# Substitutions in a nanobody against a Methylobacillus protein

The target is a PEP-CTERM protein-sorting domain-containing protein from Methylobacillus.

Target sequence: MKKLLNAVKYLLVALTFSGTMAAQAAPVFEVDAATTIPGIYKYNVALLAGDYTLTLEDVDSSFSWLGVTIGQGAAQFGSLNLLGDVDEGILSFSIADTGIYTALLFAQGGVGPVNLVIAAIPEPEMAAMLLAGLGLVTFVARRRRKVS

Starting nanobody, numbered sequentially along its chain: QVQLQESGGGLVQAGGSLRLSCTTSGFTSSINIISWFRQAPGEEREFVGAITLIAGWTDYADSVKGRFTISRDNAKNTFYLQMNSLKTEDTAVYYCAADLRGGYYIRNLEDYDYWGQGTQVTVSS

Predicted starting complex, target first:
């Protein structure tokens, strides 16, 4: 009984580490609190085919207008505009072809730090199935302890 | 390769108007930004204004803001610089430039990959 419970405990720890590591993917692109003066900024972003979020933040409420588009040439895949007292926005967009894309940032009416984050939207992973499996294993272990 | 050709330069009296054209050809589907720069004799080339192809956003140098307007005609791959209320200080050779994959700030001349040959604008008093 004790040896089986120890083996289950080690298995649960191993599965937990796998799920945790898989769920903590870093952003694919980030501008982190960059002090920004009025103008237009261009960022080249390498993106695999897939689904993404784009988050834009006027960190100190410094701009009357802060905007971003994500596109390629003349094609536009998404756009945000933060006007007046609006200080944060998020959008979702999809990329069909792996390649280099352009984020254009527009800042007007102030000077201050800007956050821009592009992150992949994870597909449902084996993490959800592993958590369900951990629940089943834990349930079985508890049943065995009660039969003593 | 992208090719750029300016036209429409000439002599105009102060207070007058002039429209410059920049015609693009080649691999134009990769162009992100079209800009205008100018260079007076003995001076460095300076930013005039730019337009983004994705959102149509524009940025202008303070010296021309309110007087100059950039627009585009996608049917002819042509971009325009409409110059109103011209001053003798606007006398320069005007260049259009295209940004494909370079640069982080739209006003940096060093970040543009392709340039036209330039067109002379002369504003007389």
């Amino acid at each position: 009984m004790k040896k089986l419970l120890n083996a289950v405990k080690y298995l649960l720890v191993a599965l937990t580490f796998s799920g945790t590591m898989a769920a903590q993917a870093a952003p694919v692109f980030e501008v982190d609190a960059a002090t920004t003066i009025p103008g237009i900024y261009k960022y080249n972003v390498a993106l695999l085919a897939g689904d993404y979020t784009l988050t834009l933040e006027d960190v100190d409420s410094s701009f009357s207008w802060l905007g971003v588009t994500i596109g390629q040439g003349a094609a536009q895949f998404g756009s945000l505009n933060l006007l007046g007292d609006v200080d944060e926005g998020i959008l979702s967009f999809s990329i069909a072809d792996t390649g280099i894309y352009t984020a254009l940032l527009f800042a007007q009416g102030g000077v201050g730090p800007v956050n821009l984050v592009i992150a992949a939207i994870p597909e449902p992973e084996m993490a959800a199935m592993l958590l369900a499996g951990l629940g089943l294993v834990t349930f079985v272990a508890r049943r065995r302890r009660k039969v003593s | 390769q992208v090719q750029l050709q300016e036209s429409g330069g000439g002599l105009v009296q102060a207070g007058g108007s002039l429209r410059l054209s920049c015609t693009t050809s080649g691999f134009t589907s990769s162009i992100n930004i079209i800009s205008w720069f100018r260079q007076a004799p003995g001076e460095e080339r300076e930013f005039v204004g730019a337009i983004t192809l994705i959102a149509g956003w524009t940025d202008y140098a303070d010296s021309v803001k309110g007087r100059f307007t950039i627009s585009r005609d996608n049917a002819k791959n042509t971009f325009y610089l409409q110059m109103n209320s011209l001053k003798t200080e606007d006398t320069a050779v005007y260049y259009c430039a295209a940004d494909l994959r370079g640069g982080y700030y739209i006003r940096n001349l060093e970040d543009y990959d392709y340039w036209g040959q330039g067109t002379q604008v002369t504003v007389s008093s």

Every structure and change in binding described here is computed, not measured.

## 1. T to N at position 52

What happens when T52, in the nanobody's CDR2 loop, becomes N?

Prediction: The modelled interaction gets much weaker. In the starting design, T52 rests against the target's hydrophobic I40 and L104, while the mutant cannot be placed reliably. A polar amide probably suits these neighbours poorly.

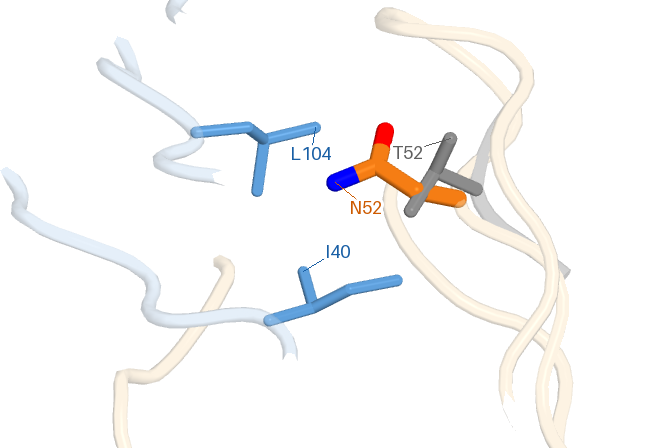
T to N at position 52, overlaid on the starting pose, with the old side chain gray, the new one orange and target I40 and L104 blue. Here and below, any dashes link polar atoms that lie close in one sampled model; the description keeps to bonds found in a majority of the models.

## 2. W to I at position 57

Can I stand in for W57 of CDR2?

Prediction: This substitution is predicted to impair binding. W57 lies across target strand residues G67, V68, T69, L104 and F106. The mutant's position is uncertain, but I may be too small to cover that surface.

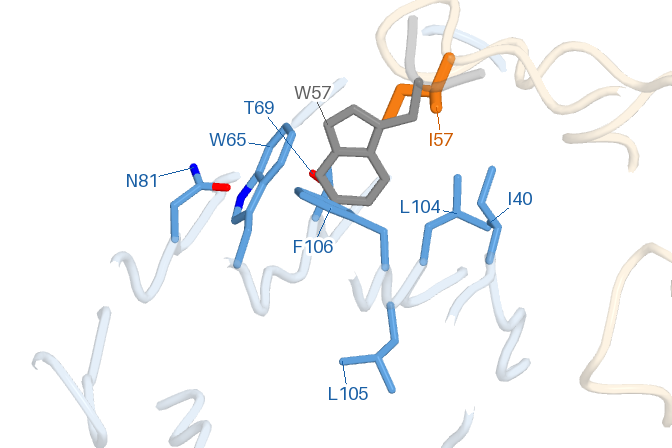
W to I at position 57, with target T69, L104 and F106.

## 3. W to G at position 57

What if G removes the same side chain altogether?

Prediction: The mutant is less likely to bind than the starting design, by the model. No dependable arrangement emerges, and G offers nothing to replace the rings against target T69 and F106.

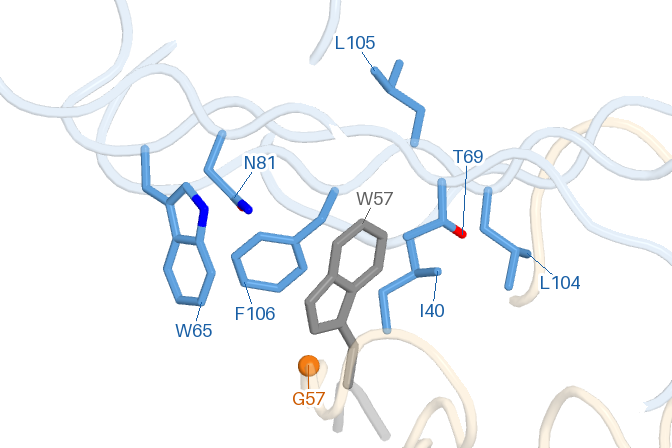
W to G at position 57, with target T69, L104 and F106.

## 4. T to Y at position 52

How does an aromatic Y fare in place of the nanobody's T52?

Prediction: Binding is predicted to weaken sharply. The model cannot settle where this mutant sits. The space T occupies beside target I40 and L104 may be too tight for a ring.

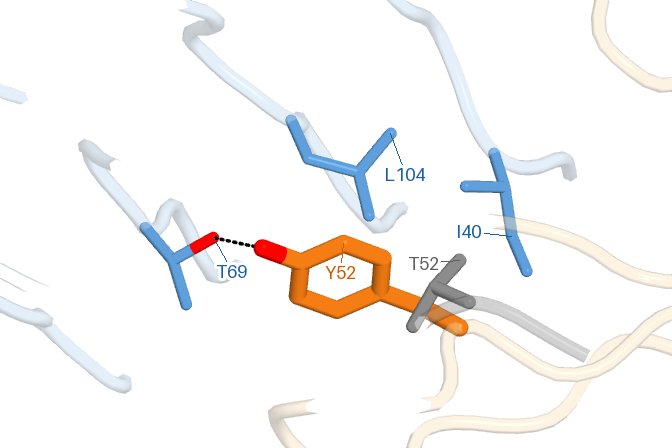
T to Y at position 52, with target I40, T69 and L104.

## 5. Y to D at position 105

What follows when Y105, in CDR3, becomes negatively charged D?

Prediction: The modelled interaction weakens. Y105 lies against target Y41, whereas the contacts of D are uncertain. A short, charged side chain is probably a poor partner for that aromatic ring.

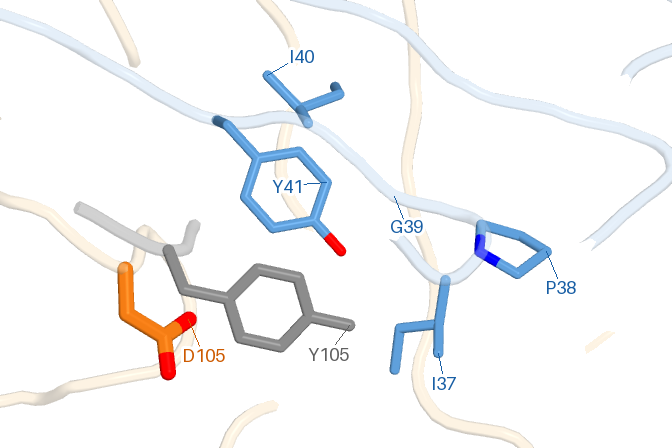
Y to D at position 105, with target residues I37 through Y41.

## 6. Y to L at position 105

And if hydrophobic L replaces the nanobody's Y105?

Prediction: This too is predicted to impair binding, and the mutant has no reliable placement. Hydrophobicity alone seems insufficient beside target Y41, so the ring or hydroxyl of Y may matter.

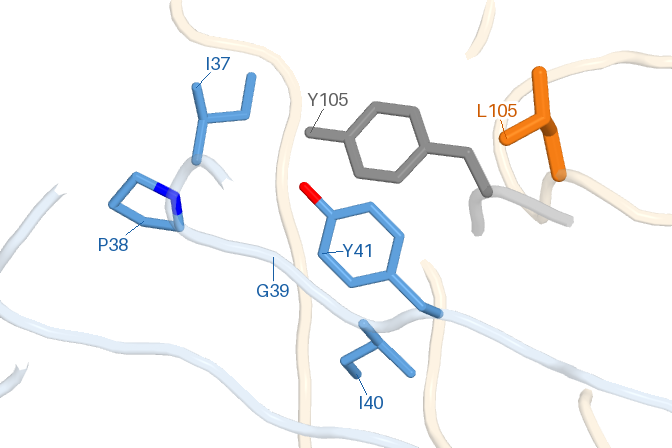
Y to L at position 105, with target residues I37 through Y41.

## 7. D to L at position 99

What does exchanging D99 of CDR3 for uncharged L do?

Prediction: By the model, the mutant is far less likely to bind. D99 forms a salt bridge with target K42, which L cannot make. Losing that charge pair is the likely cause, though the mutant's geometry is unresolved.

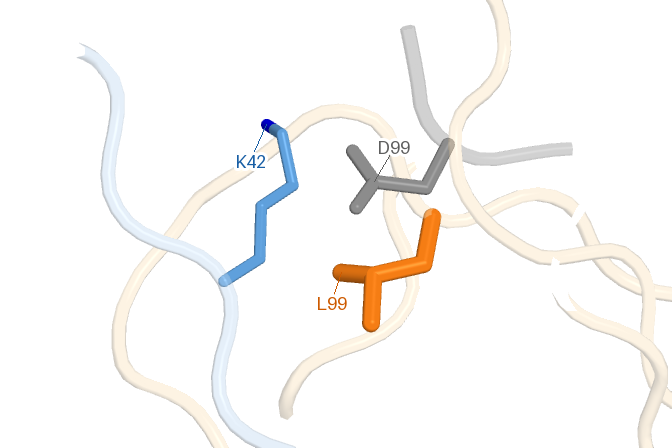
D to L at position 99, with target K42.

## 8. T to V at position 52

Can V, with a methyl in place of the hydroxyl, replace the nanobody's T52?

Prediction: V is predicted to weaken binding, though less severely than N or Y. Its fit against target I40 and L104 is uncertain. The series suggests that both the compact shape and the hydroxyl of T matter, although its contacts reveal no role for the hydroxyl.

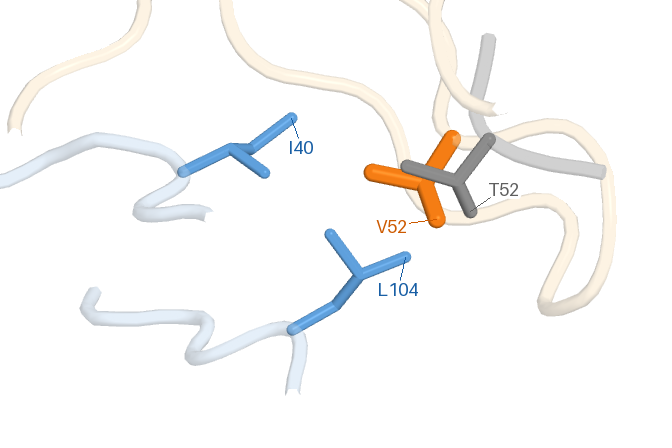
T to V at position 52, with target I40 and L104.

## 9. R to P at position 101

What happens when flexible, positive R101 in CDR3 becomes rigid P?

Prediction: Binding is predicted to improve greatly, making this the best design so far. R101 only grazes target K42 and N44, whereas P101 makes a backbone hydrogen bond to N44. In CDR1, N32 also gains packing and a hydrogen bond with target T102. P may steady the loop, and removing a positive charge near K42 may help. P101 is carried forward.

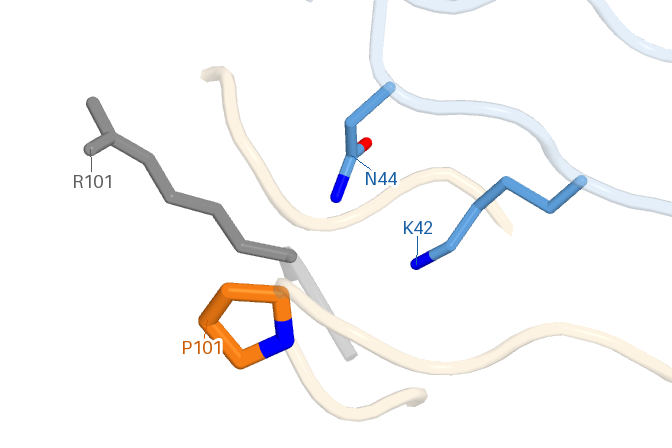
R to P at position 101, with target K42 and N44.

## 10. W to G at position 57

With P101 in place, how does the nanobody respond to G instead of W57?

Prediction: The modelled interaction is much weaker than in the best design so far. Broad packing on the target's strands gives way to faint contact with its I40 and F106. The nanobody shifts, and its I54 loses contact with target Q76, suggesting that W57 anchors CDR2.

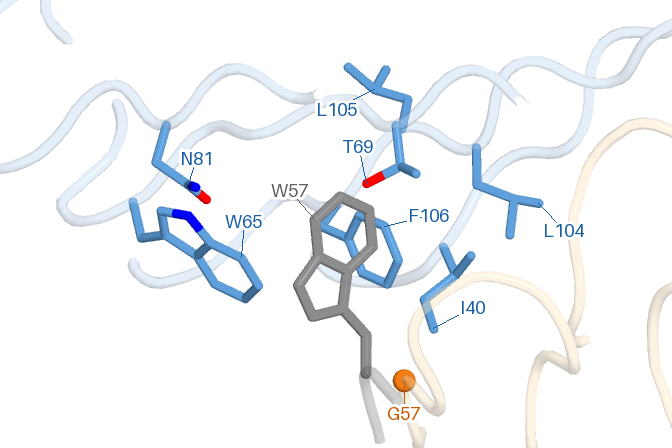
W to G at position 57, with target I40, T69 and F106.

## 11. I to Q at position 54

What is the effect of polar Q in place of I54 in CDR2?

Prediction: This substitution is predicted to strengthen binding substantially. I54 touches target T69, G71, G73 and Q76. Q54 sits against T69, G71 and L104 and adds a hydrogen bond to T69, a plausible source of the gain. Elsewhere, nanobody S29 meets target Q72, nanobody N32 meets target L104, and W57 trades target L104 for W65. Q54 joins P101 in the best design so far.

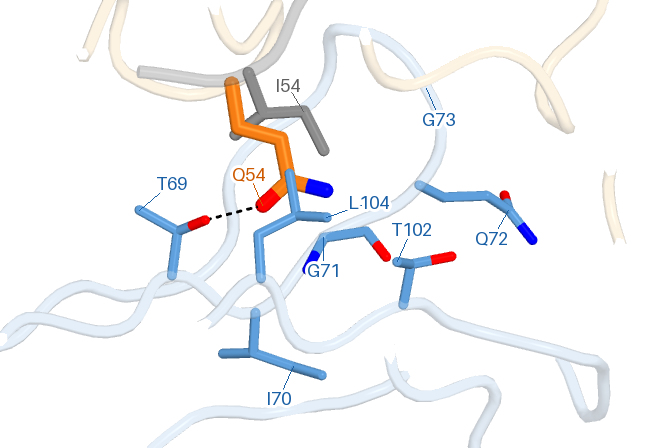
I to Q at position 54, with target T69, G71 and L104.

## 12. W to F at position 57

Can the smaller aromatic F take over from the nanobody's W57?

Prediction: The mutant is less likely to bind, by the model. F keeps target W65, T69 and F106 but loses G67, V68 and N81. Nanobody Y105 also loses its packing against target I37 and G39. A single ring apparently covers too little, and W stays.

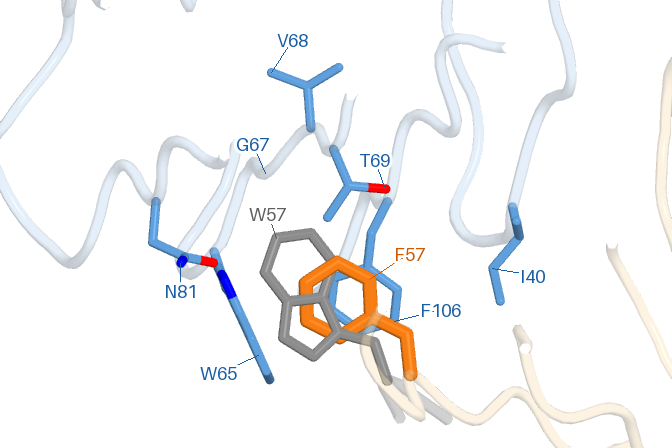
W to F at position 57, with target W65, G67, V68, T69, N81 and F106.

## 13. T to I at position 58

What if T58 of CDR2 becomes the more hydrophobic I?

Prediction: The modelled interaction gets stronger, and I58 is kept in the best design so far. T58 only brushes target F106 and Q108, and I58 just brushes F106, so direct contacts do not explain the result. The effect may be indirect: nanobody I33 now meets target I40, and Q54 gains a backbone hydrogen bond to target Q76.

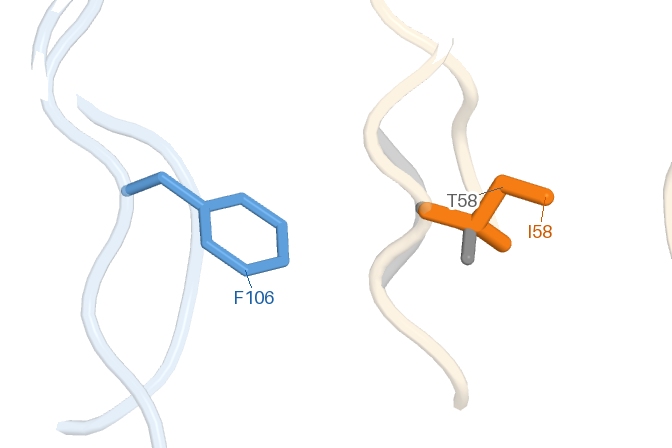
T to I at position 58, with target F106.

## 14. Q to L at position 54

How does nonpolar L compare with the nanobody's similarly sized Q54?

Prediction: L is predicted to impair binding severely. It keeps the packing and the backbone bond to target Q76, but loses the hydrogen bond to target T69. In CDR1, S29 and N32 lose their hydrogen bonds to target G73, and S29 leaves target Q72. New contacts from nanobody A55 to target T69 and from W57 to target L104 do not compensate. Since Q outperforms both I and L, its amide probably matters.

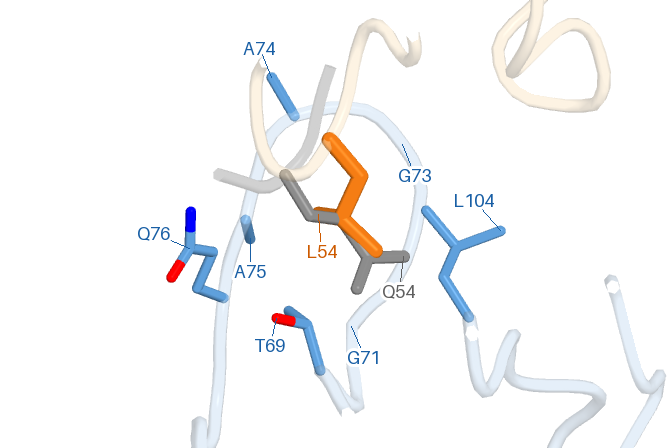
Q to L at position 54, with target T69, G73, Q76 and L104.

## 15. A to V at position 50

What comes of enlarging A50 of CDR2 to V?

Prediction: Binding is predicted to weaken. Either residue makes only glancing contact with target I40, but with V, nanobody N32 and I33 lose target L104, and I33 also loses I40. The extra bulk may displace CDR1.

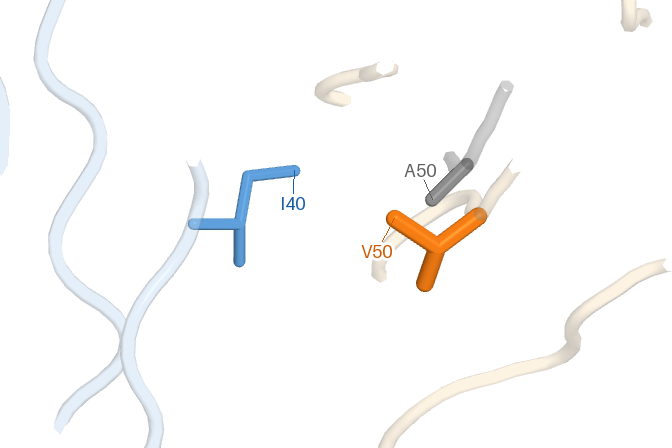
A to V at position 50, with target I40.

## The resulting design and what this target wants

The best design overall combines I to Q at position 54, T to I at position 58 and R to P at position 101. Its interface is modelled with confidence, and it is predicted to bind far better than the start.

Final sequence: QVQLQESGGGLVQAGGSLRLSCTTSGFTSSINIISWFRQAPGEEREFVGAITLQAGWIDYADSVKGRFTISRDNAKNTFYLQMNSLKTEDTAVYYCAADLPGGYYIRNLEDYDYWGQGTQVTVSS

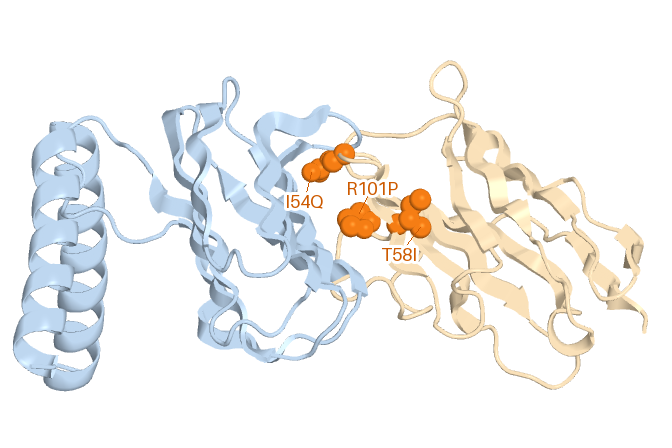
The final complex, with the target pale blue, the nanobody pale orange and the side chains that differ from the start as orange spheres.

In CDR2, the predictions favor compact T52 against target I40 and L104, an amide at position 54 to hydrogen-bond with target T69, and broad W57 across the target's strands. They also prefer small A50 and I58, whose effects appear indirect.

In CDR3, they favor acidic D99 opposite target K42, rigid P101 beside target N44, and aromatic Y105 against target Y41. Backbone hydrogen bonds from nanobody L100 and Y104 to target K42, and from I106 to target I40, also hold the modelled interface, as do CDR1 contacts with target G73, T102 and L104, though these nanobody positions are untested.

The predictions argue against added bulk at positions 50 and 52, even similarly sized N or V at 52, nonpolar I or L at 54, smaller side chains at 57, and losing the charge at 99 or the ring at 105.